# A nanobody against bacterial acyl carrier protein, substitution by substitution

The surface this nanobody covers on bacterial acyl carrier protein is a largely helical patch, where exposed isoleucine, methionine and alanine side chains lie among acidic residues. Every structure here is a computed prediction, and every outcome comes from assessing the modelled interface, with nothing measured.

Target sequence: MQTIKQFFINIDRADIDENSKNLLSDDIIDSIDIMALVSEIEKYYKKPLDAKYIIAENFESFENIKKMIEQAMQ

Starting nanobody: EVQLVESGGGLVQPGRSLTLSCAASGFTLGPSPMGWYRQAPGKQRELVAAIDTTWTDYADSVKGRFTISRDNAKNSIYLQMNSLRPEDTALYYCAAKADRGDRTKQYWGQGTQVTVSS

This is the structural model for those sequences.
Amino acid sequence: MQTIKQFFINIDRADIDENSKNLLSDDIIDSIDIMALVSEIEKYYKKPLDAKYIIAENFESFENIKKMIEQAMQ
Amino acid sequence: EVQLVESGGGLVQPGRSLTLSCAASGFTLGPSPMGWYRQAPGKQRELVAAIDTTWTDYADSVKGRFTISRDNAKNSIYLQMNSLRPEDTALYYCAAKADRGDRTKQYWGQGTQVTVSS
Repeated sequence: MQTIKQFFINIDRADIDENSKNLLSDDIIDSIDIMALVSEIEKYYKKPLDAKYIIAENFESFENIKKMIEQAMQ
Repeated sequence: EVQLVESGGGLVQPGRSLTLSCAASGFTLGPSPMGWYRQAPGKQRELVAAIDTTWTDYADSVKGRFTISRDNAKNSIYLQMNSLRPEDTALYYCAAKADRGDRTKQYWGQGTQVTVSS
């Protein structure tokens, strides 16, 4: 969870924390934020994130992002 | 310093087209996510279209009518707006997540007005 918090800090979204839910559904983040997050994730893990994982459900919470990373970045 | 300068707004009749331009300076477009937002009077600002090196996204209300594009040689993005409607009337802003070395920050242009009216 702290790694994911650091991703949000790195993209100028330090206001978002692990208690934030429905990030896309409630318009808390948008596609510009997602594009920046994907870049941060790929930079950290040094591996491309397969486009099939870039779906709204995977970005709705820290837990969903963590699960996506576990599936995509083994 | 990062600067974003929009142009191309104006008054047009419904059904017509406009092209908005956003010239960026102080950073290289490359991996930077960029997009167009709009805000109509009394409404919240909304993302209209977004682009990076890999993919694009559009608000449902503009899909099929608006196209975002990028020209890295001119360090610019564009918004082609077709079949304009009165509800597209808004101040349109360019925005970017630009790399400032140790972190990325979101930057905004001053906006360009689009008015669609008979």

Numbering is sequential along each chain and follows no antibody scheme. Target residues are labelled as such, and all others are the binder's.

At the start, Pro33 in CDR1 and Ala50, Asp52 and Trp55 in CDR2 gather around target Met35. Framework residues Tyr37 and Leu47 meet target Asp30, while CDR3 runs along target Asn10 to Asp12. Each variant is made from the incumbent, the best design so far, and its substitutions carry forward only if it takes that place.

## Variant 1: P33N, M34L, I51P, D52S

Pro33 rests against target Ile32, Met35 and Ala36, and Asp52 against target Met35. Met34 and Ile51 only graze the surface. Predicted binding by this variant falls far behind the incumbent's.

No reliable binding geometry emerges. Losing one proline and putting another into a strand could disturb the backbone, but the four effects cannot be separated.

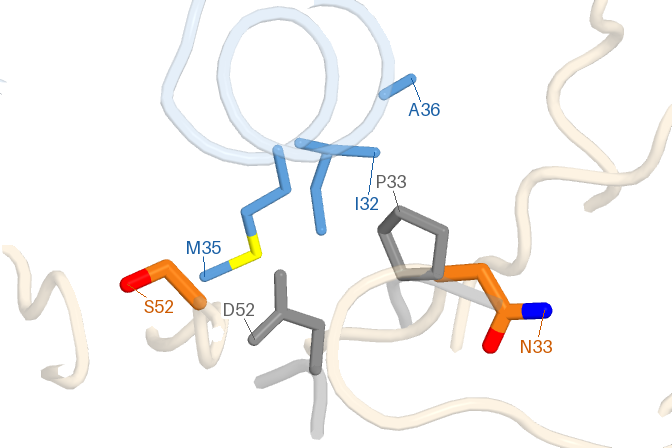
P33N and D52S overlaid on the earlier pose, with old side chains gray, new ones orange, and target Ile32, Met35 and Ala36 blue. Dashes in these pictures mark polar contacts in a single prediction; the text counts only contacts that most of the models share.

## Variant 2: P33M, K105Y

Methionine replaces the proline on the target helix, and tyrosine replaces a lysine that brushes target Asp12. For this variant, binding is predicted to deteriorate sharply.

The nanobody cannot be placed with confidence. Methionine is also nonpolar, so proline's compact, rigid shape may be what matters, though K105Y could contribute.

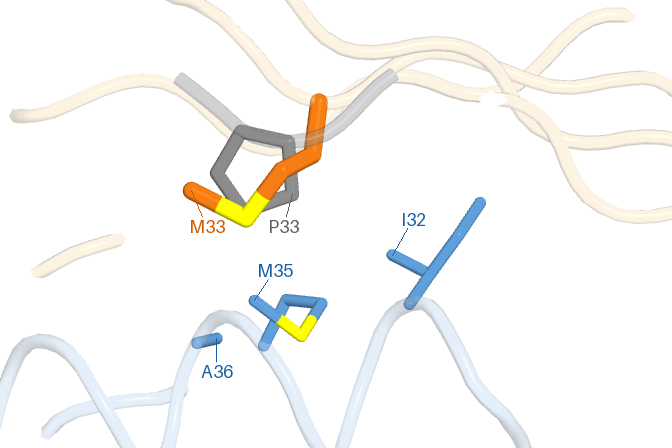
P33M beside target Ile32, Met35 and Ala36.

## Variant 3: A50R, D52G

Ala50 sits against target Ile32 and Met35, and Asp52 shares that methionine. These substitutions leave the modelled hold far looser than the incumbent's.

There is no dependable pose to inspect. A long, charged arginine plausibly fits poorly where a methyl group meets hydrocarbon, and glycine may slacken the loop.

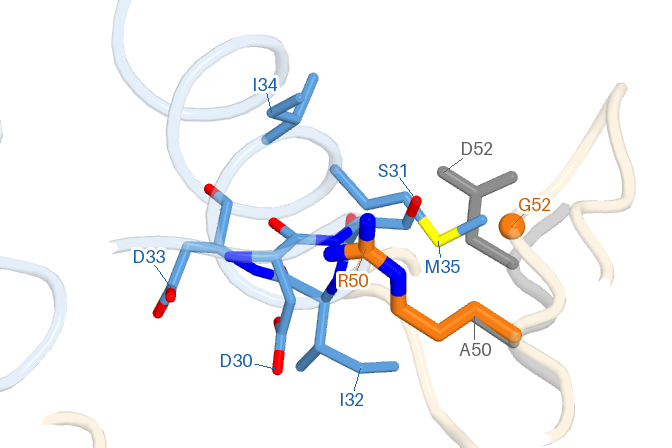
A50R and D52G overlaid on the earlier pose, with target Asp30 through Met35.

## Variant 4: P33W, A50V, W55V, Q106T

Pro33, Ala50 and Trp55 all contact target Met35, with Trp55 also reaching target Ile54. The Gln106 backbone hydrogen-bonds to target Asp12. Computed binding trails the incumbent's by a wide margin.

The docking is uncertain. Redistributing so much bulk around one methionine probably spoils the fit.

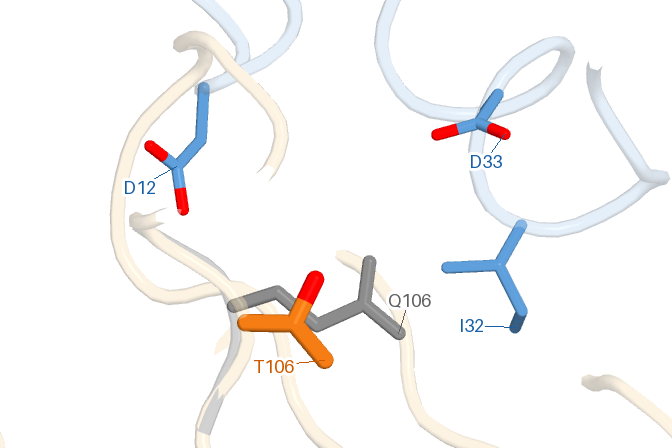
Q106T overlaid on the earlier pose, near target Asp12, Ile32 and Asp33.

## Variant 5: A50L, I51L, K97I, K105L

Lys97 forms a salt bridge with target Asp33, hydrogen-bonds to the backbone of target Ile11, and lies along target Ile32 and Ala36. Ala50 faces the hydrophobic patch, while Ile51 and Lys105 are marginal. Binding is expected to weaken greatly.

No convincing complex results. Isoleucine cannot reproduce the polar bonds of Lys97, and Leu50 may crowd the helix.

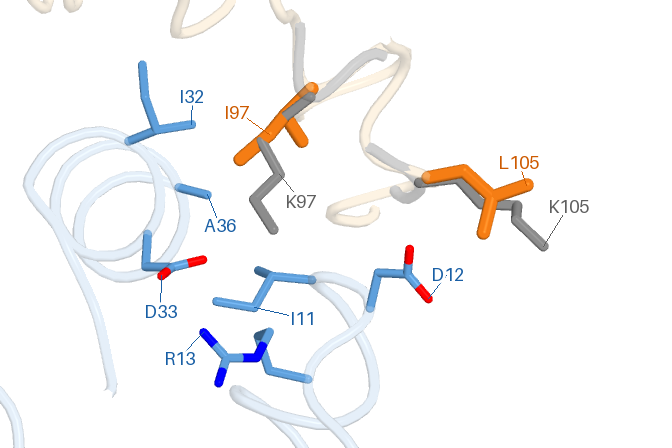
K97I and K105L overlaid on the earlier pose, near target Ile11, Asp12 and Asp33.

## Variant 6: I51L, D57I

Ile51 skims target Met35, and Asp57 hydrogen-bonds to target Ser31. The pair leaves the predicted hold looser than the incumbent's.

Leu51 remains marginal. Ile57 touches target Ser31 and Met35 but loses the hydrogen bond, and Pro33 slips off target Ile32. The added nonpolar contact apparently does not repay those losses.

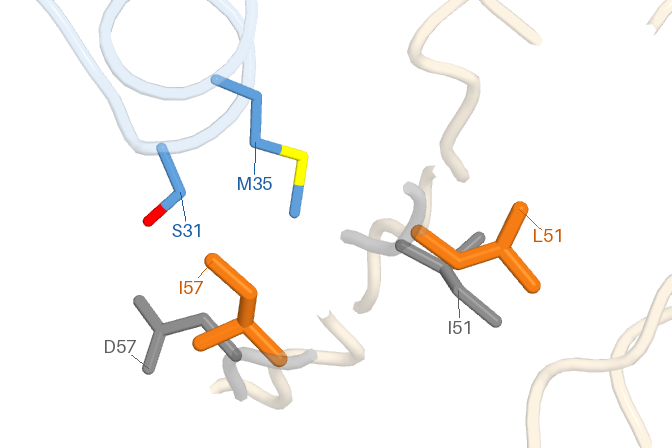
D57I and I51L with target Ser31 and Met35.

## Variant 7: T54R, W55Y

Thr54 has no persistent contact, while Trp55 lies against target Met35 and Ile54. Predicted binding surpasses the incumbent's, and both substitutions carry forward.

Arg54 makes a salt bridge with target Glu42, and Tyr55 keeps the tryptophan's partners. The new charge pair is the likelier explanation, although it is not tested alone.

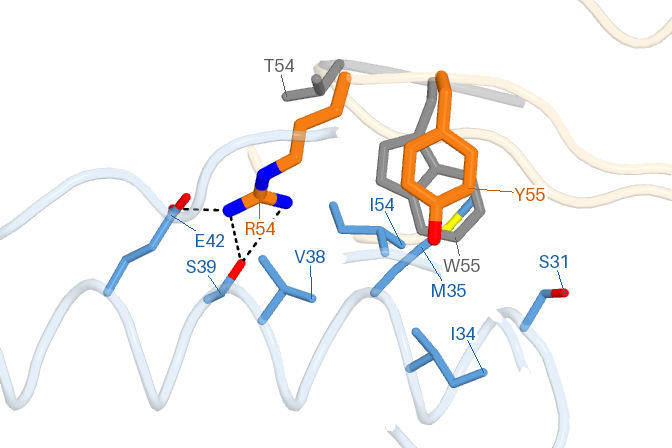
T54R and W55Y with target Met35, Glu42 and Ile54.

## Variant 8: D52S, K105R

Asp52 contacts target Met35, and Lys105 just reaches target Asp12. For this variant, modelled binding deteriorates.

Ser52 and Arg105 keep much the same contacts, which therefore do not explain the decline.

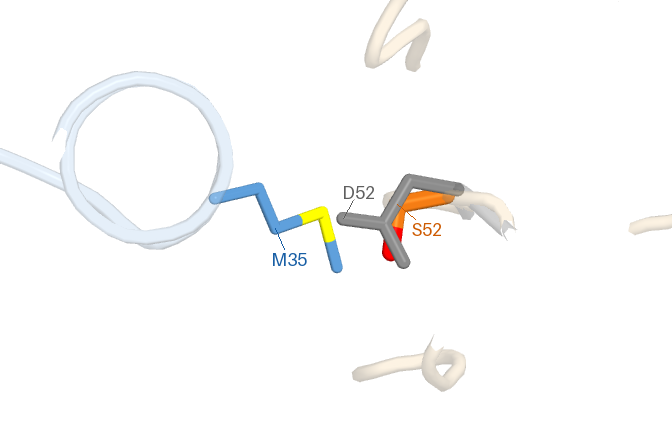
D52S beside target Met35.

## Variant 9: P33I, A50V, R54Y, D102T

Pro33 and Ala50 sit on the target helix, Arg54 pairs with target Glu42, and Asp102 has no lasting partner. The substitutions leave the computed hold much looser.

The binding mode is unresolved. Branched side chains may be too bulky at positions 33 and 50, and tyrosine cannot make the salt bridge.

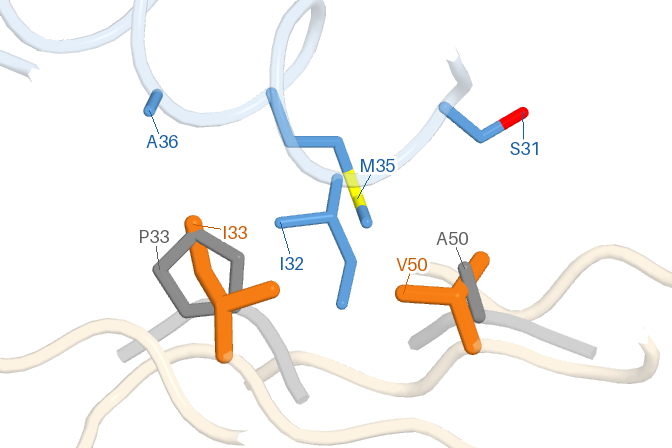
P33I and A50V with target Ser31, Ile32, Met35 and Ala36.

## Variant 10: Y55W, D57I, G101Y, R103H

Tyr55 meets target Met35 and Ile54, and Asp57 bonds to target Ser31. Gly101 lacks a regular contact, and Arg103 grazes target Ile9 and Asn10. Predicted binding lags far behind the incumbent's.

No trustworthy pose appears. D57I, shared with variant 6, is a suspect, but so are the CDR3 changes.

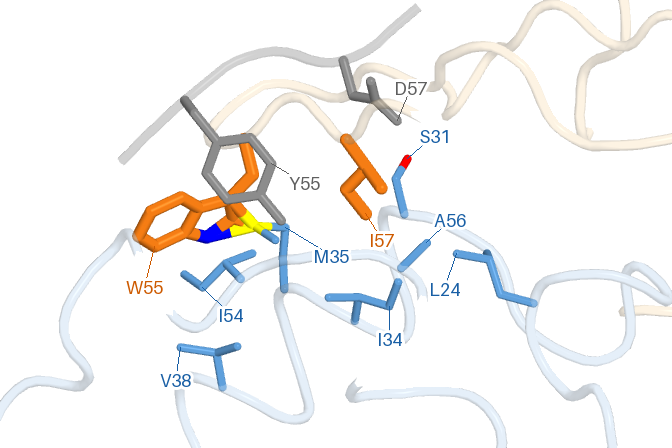
Y55W and D57I with target Ser31, Ile34, Met35 and Ile54.

## Variant 11: D52S, Y55W

Asp52 and Tyr55 both touch target Met35, and the tyrosine extends to target Ile54. Binding is predicted to improve, making this variant the incumbent.

Ser52 keeps its contact and Trp55 adds target Ile34, although Pro33 loses target Ile32. The larger indole probably covers this nonpolar surface better. Both substitutions appeared earlier in losing variants, which shows how little a combination says about any one member.

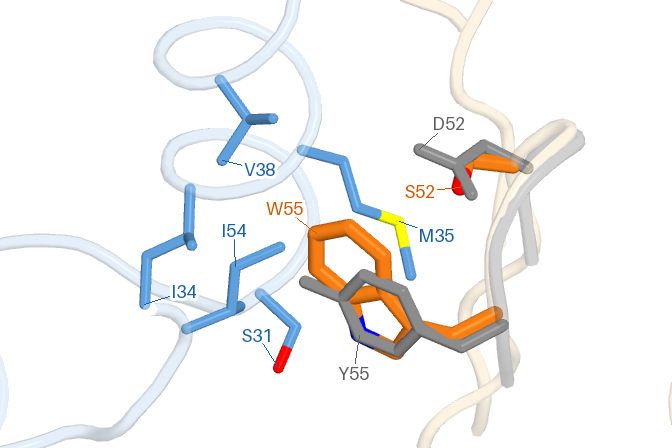
Y55W and D52S with target Ile34, Met35, Val38 and Ile54.

## Variant 12: L29V, D102G, T104I, K105R

Leu29 and Asp102 make no sustained contact. Thr104 shares a backbone-to-backbone hydrogen bond with target Asn10, and Lys105 brushes target Asp12. The modelled hold becomes tighter, and all four substitutions join the incumbent.

Ile104 gives up that bond and rests on target Ile11, while Arg105 settles against target Asp12. Nonpolar contact and a cation nestled by an acid could both help, though the other two substitutions may act through loop shape.

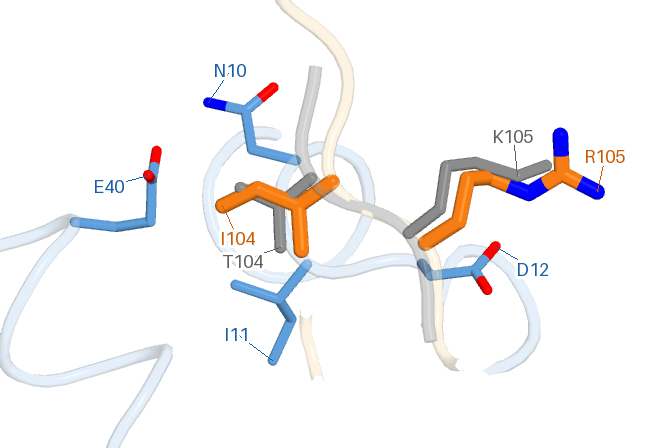
T104I and K105R with target Asn10, Ile11, Asp12 and Glu40.

## Variant 13: R105K, Q106K

Arg105 lies against target Asp12, to which the Gln106 backbone hydrogen-bonds. Predicted binding resembles that of the incumbent, which stays.

Both lysines only skim target Asp12, with Lys106 also grazing target Asp30, and Lys97 loses target Ala36. Either these contacts count for little, or extra positive charge near the acids compensates.

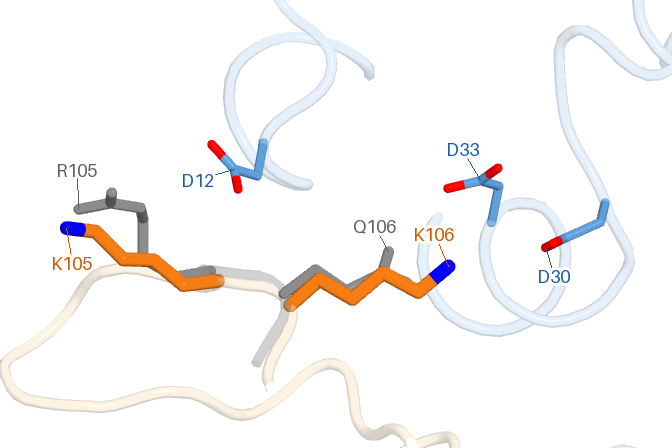
Q106K and R105K with target Asp12, Asp30 and Asp33.

## Variant 14: G35S, D57N, K97L, I104V

Gly35 lightly touches target Ile32, Asp57 bonds to target Ser31, Lys97 pairs with target Asp33, and Ile104 meets target Ile11. Computed binding deteriorates severely.

The nanobody finds no well-defined position. As in variant 5, removing the Lys97 charge is a plausible cause, again confounded by other changes.

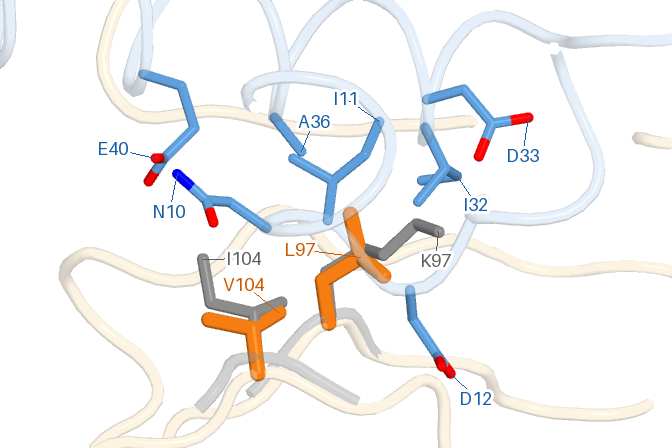
K97L and I104V overlaid on the earlier pose, near target Ile11, Asp33 and Ala36.

## Variant 15: P33W, Q106Y

Pro33 now contacts target Met35 and Ala36, and Gln106 bonds through its backbone to target Asp12. The two aromatics leave the predicted hold far looser.

No pose is credible. Since position 106 accepts lysine in variant 13, I suspect mainly the bulk of Trp33 against the helix.

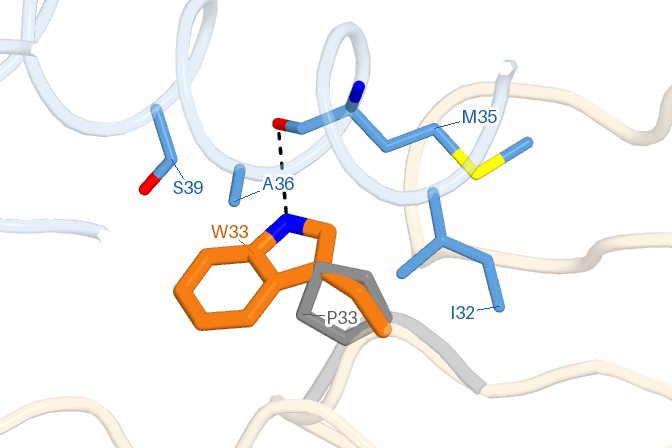
P33W with target Ile32, Met35, Ala36 and Ser39.

## Variant 16: W55Y, I104L

In this incumbent Trp55 spans target Ile34, Met35, Val38 and Ile54, while Ile104 touches target Ile11. Modelled binding by the variant trails the incumbent's.

Tyr55 loses target Ile34 and Val38. Leu104 keeps target Ile11, adds target Ala36 and restores the backbone bond to target Asn10, which Arg103 now contacts too. A decline despite these gains suggests that the indole's coverage matters more, consistent with variant 11.

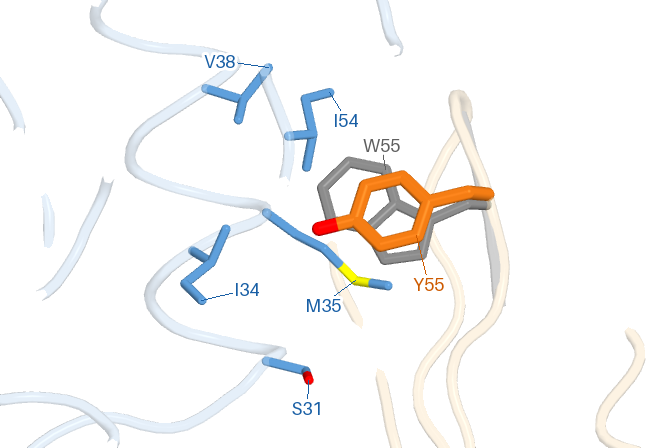
W55Y with target Ile34, Met35, Val38 and Ile54.

## Variant 17: P33M, A50Q, R54K, W55Y

Pro33, Ala50 and Trp55 surround target Met35. Arg54 pairs with target Glu42 and hydrogen-bonds to the backbone of target Leu49. Binding is expected to worsen markedly.

The complex is too uncertain to assign contacts. Lysine preserves the charge at position 54, so disrupted packing around the methionine seems the likelier problem.

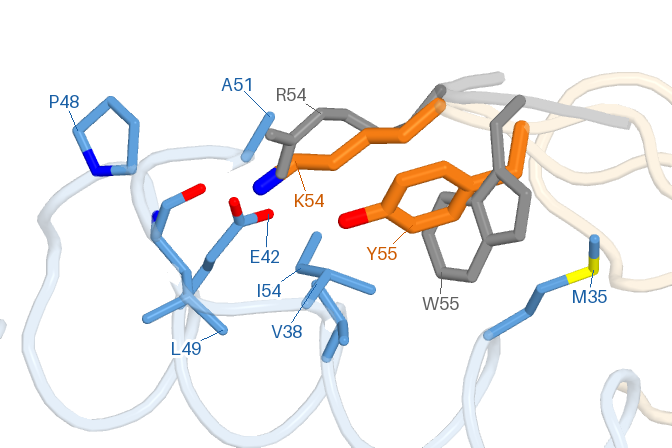
W55Y and R54K overlaid on the earlier pose, near target Met35, Glu42, Leu49 and Ile54.

## Variant 18: R54W, D57S

Arg54 engages target Glu42 and Leu49, and Asp57 bonds to target Ser31. The pair leaves the computed hold much looser than the incumbent's.

Trp54 contacts target Ser39 instead, Ser57 retains the hydrogen bond, and Leu47 gains target Ile32. Losing the arginine's polar interactions is the most evident cost, though the charge of Asp57 may matter as well.

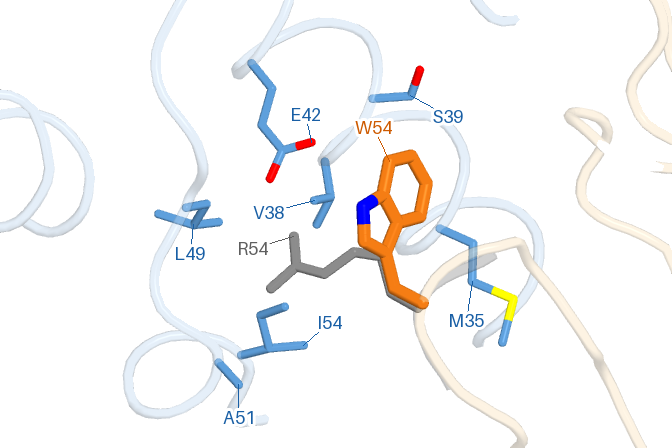
R54W with target Ser39, Glu42 and Leu49.

## The resulting design

Variant 12 is the best overall, with predicted binding far better than the starting nanobody's and a confidently modelled interface. It carries L29V, D52S, T54R, D102G, T104I and K105R, with position 55 back at tryptophan.

Final sequence: EVQLVESGGGLVQPGRSLTLSCAASGFTVGPSPMGWYRQAPGKQRELVAAISTRWTDYADSVKGRFTISRDNAKNSIYLQMNSLRPEDTALYYCAAKADRGGRIRQYWGQGTQVTVSS

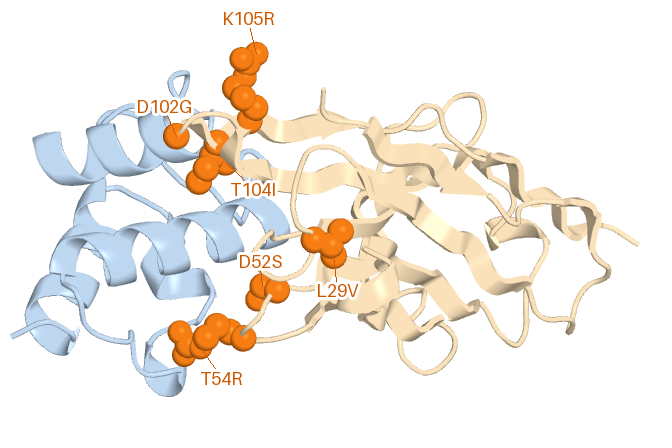
The final complex, with the target pale blue, the binder pale orange, and side chains that differ from the start as orange spheres.

## What this target wants from a binder

The predictions favor a close nonpolar fit around target Met35, with compact Pro33 and Ala50 against the helix and broad Trp55 extending over target Ile34, Val38 and Ile54. Serine is accommodated beside them at position 52.

Around that centre, they favor matched polar partners: Lys97 for target Asp33, Arg54 for target Glu42, and Asp57 for target Ser31. Tyr37 and Leu47 cover target Asp30 but are never varied. At the CDR3 edge, nonpolar Ile104 suits target Ile11 and basic Arg105 suits target Asp12, although lysines at 105 and 106 do about as well.

The predictions argue against enlarging positions 33 or 50, making position 97 hydrophobic, trading Arg54 for an aromatic, or replacing Asp57. Every variant with such a change fares worse, though each carries other substitutions, so these preferences are inferred from recurring patterns.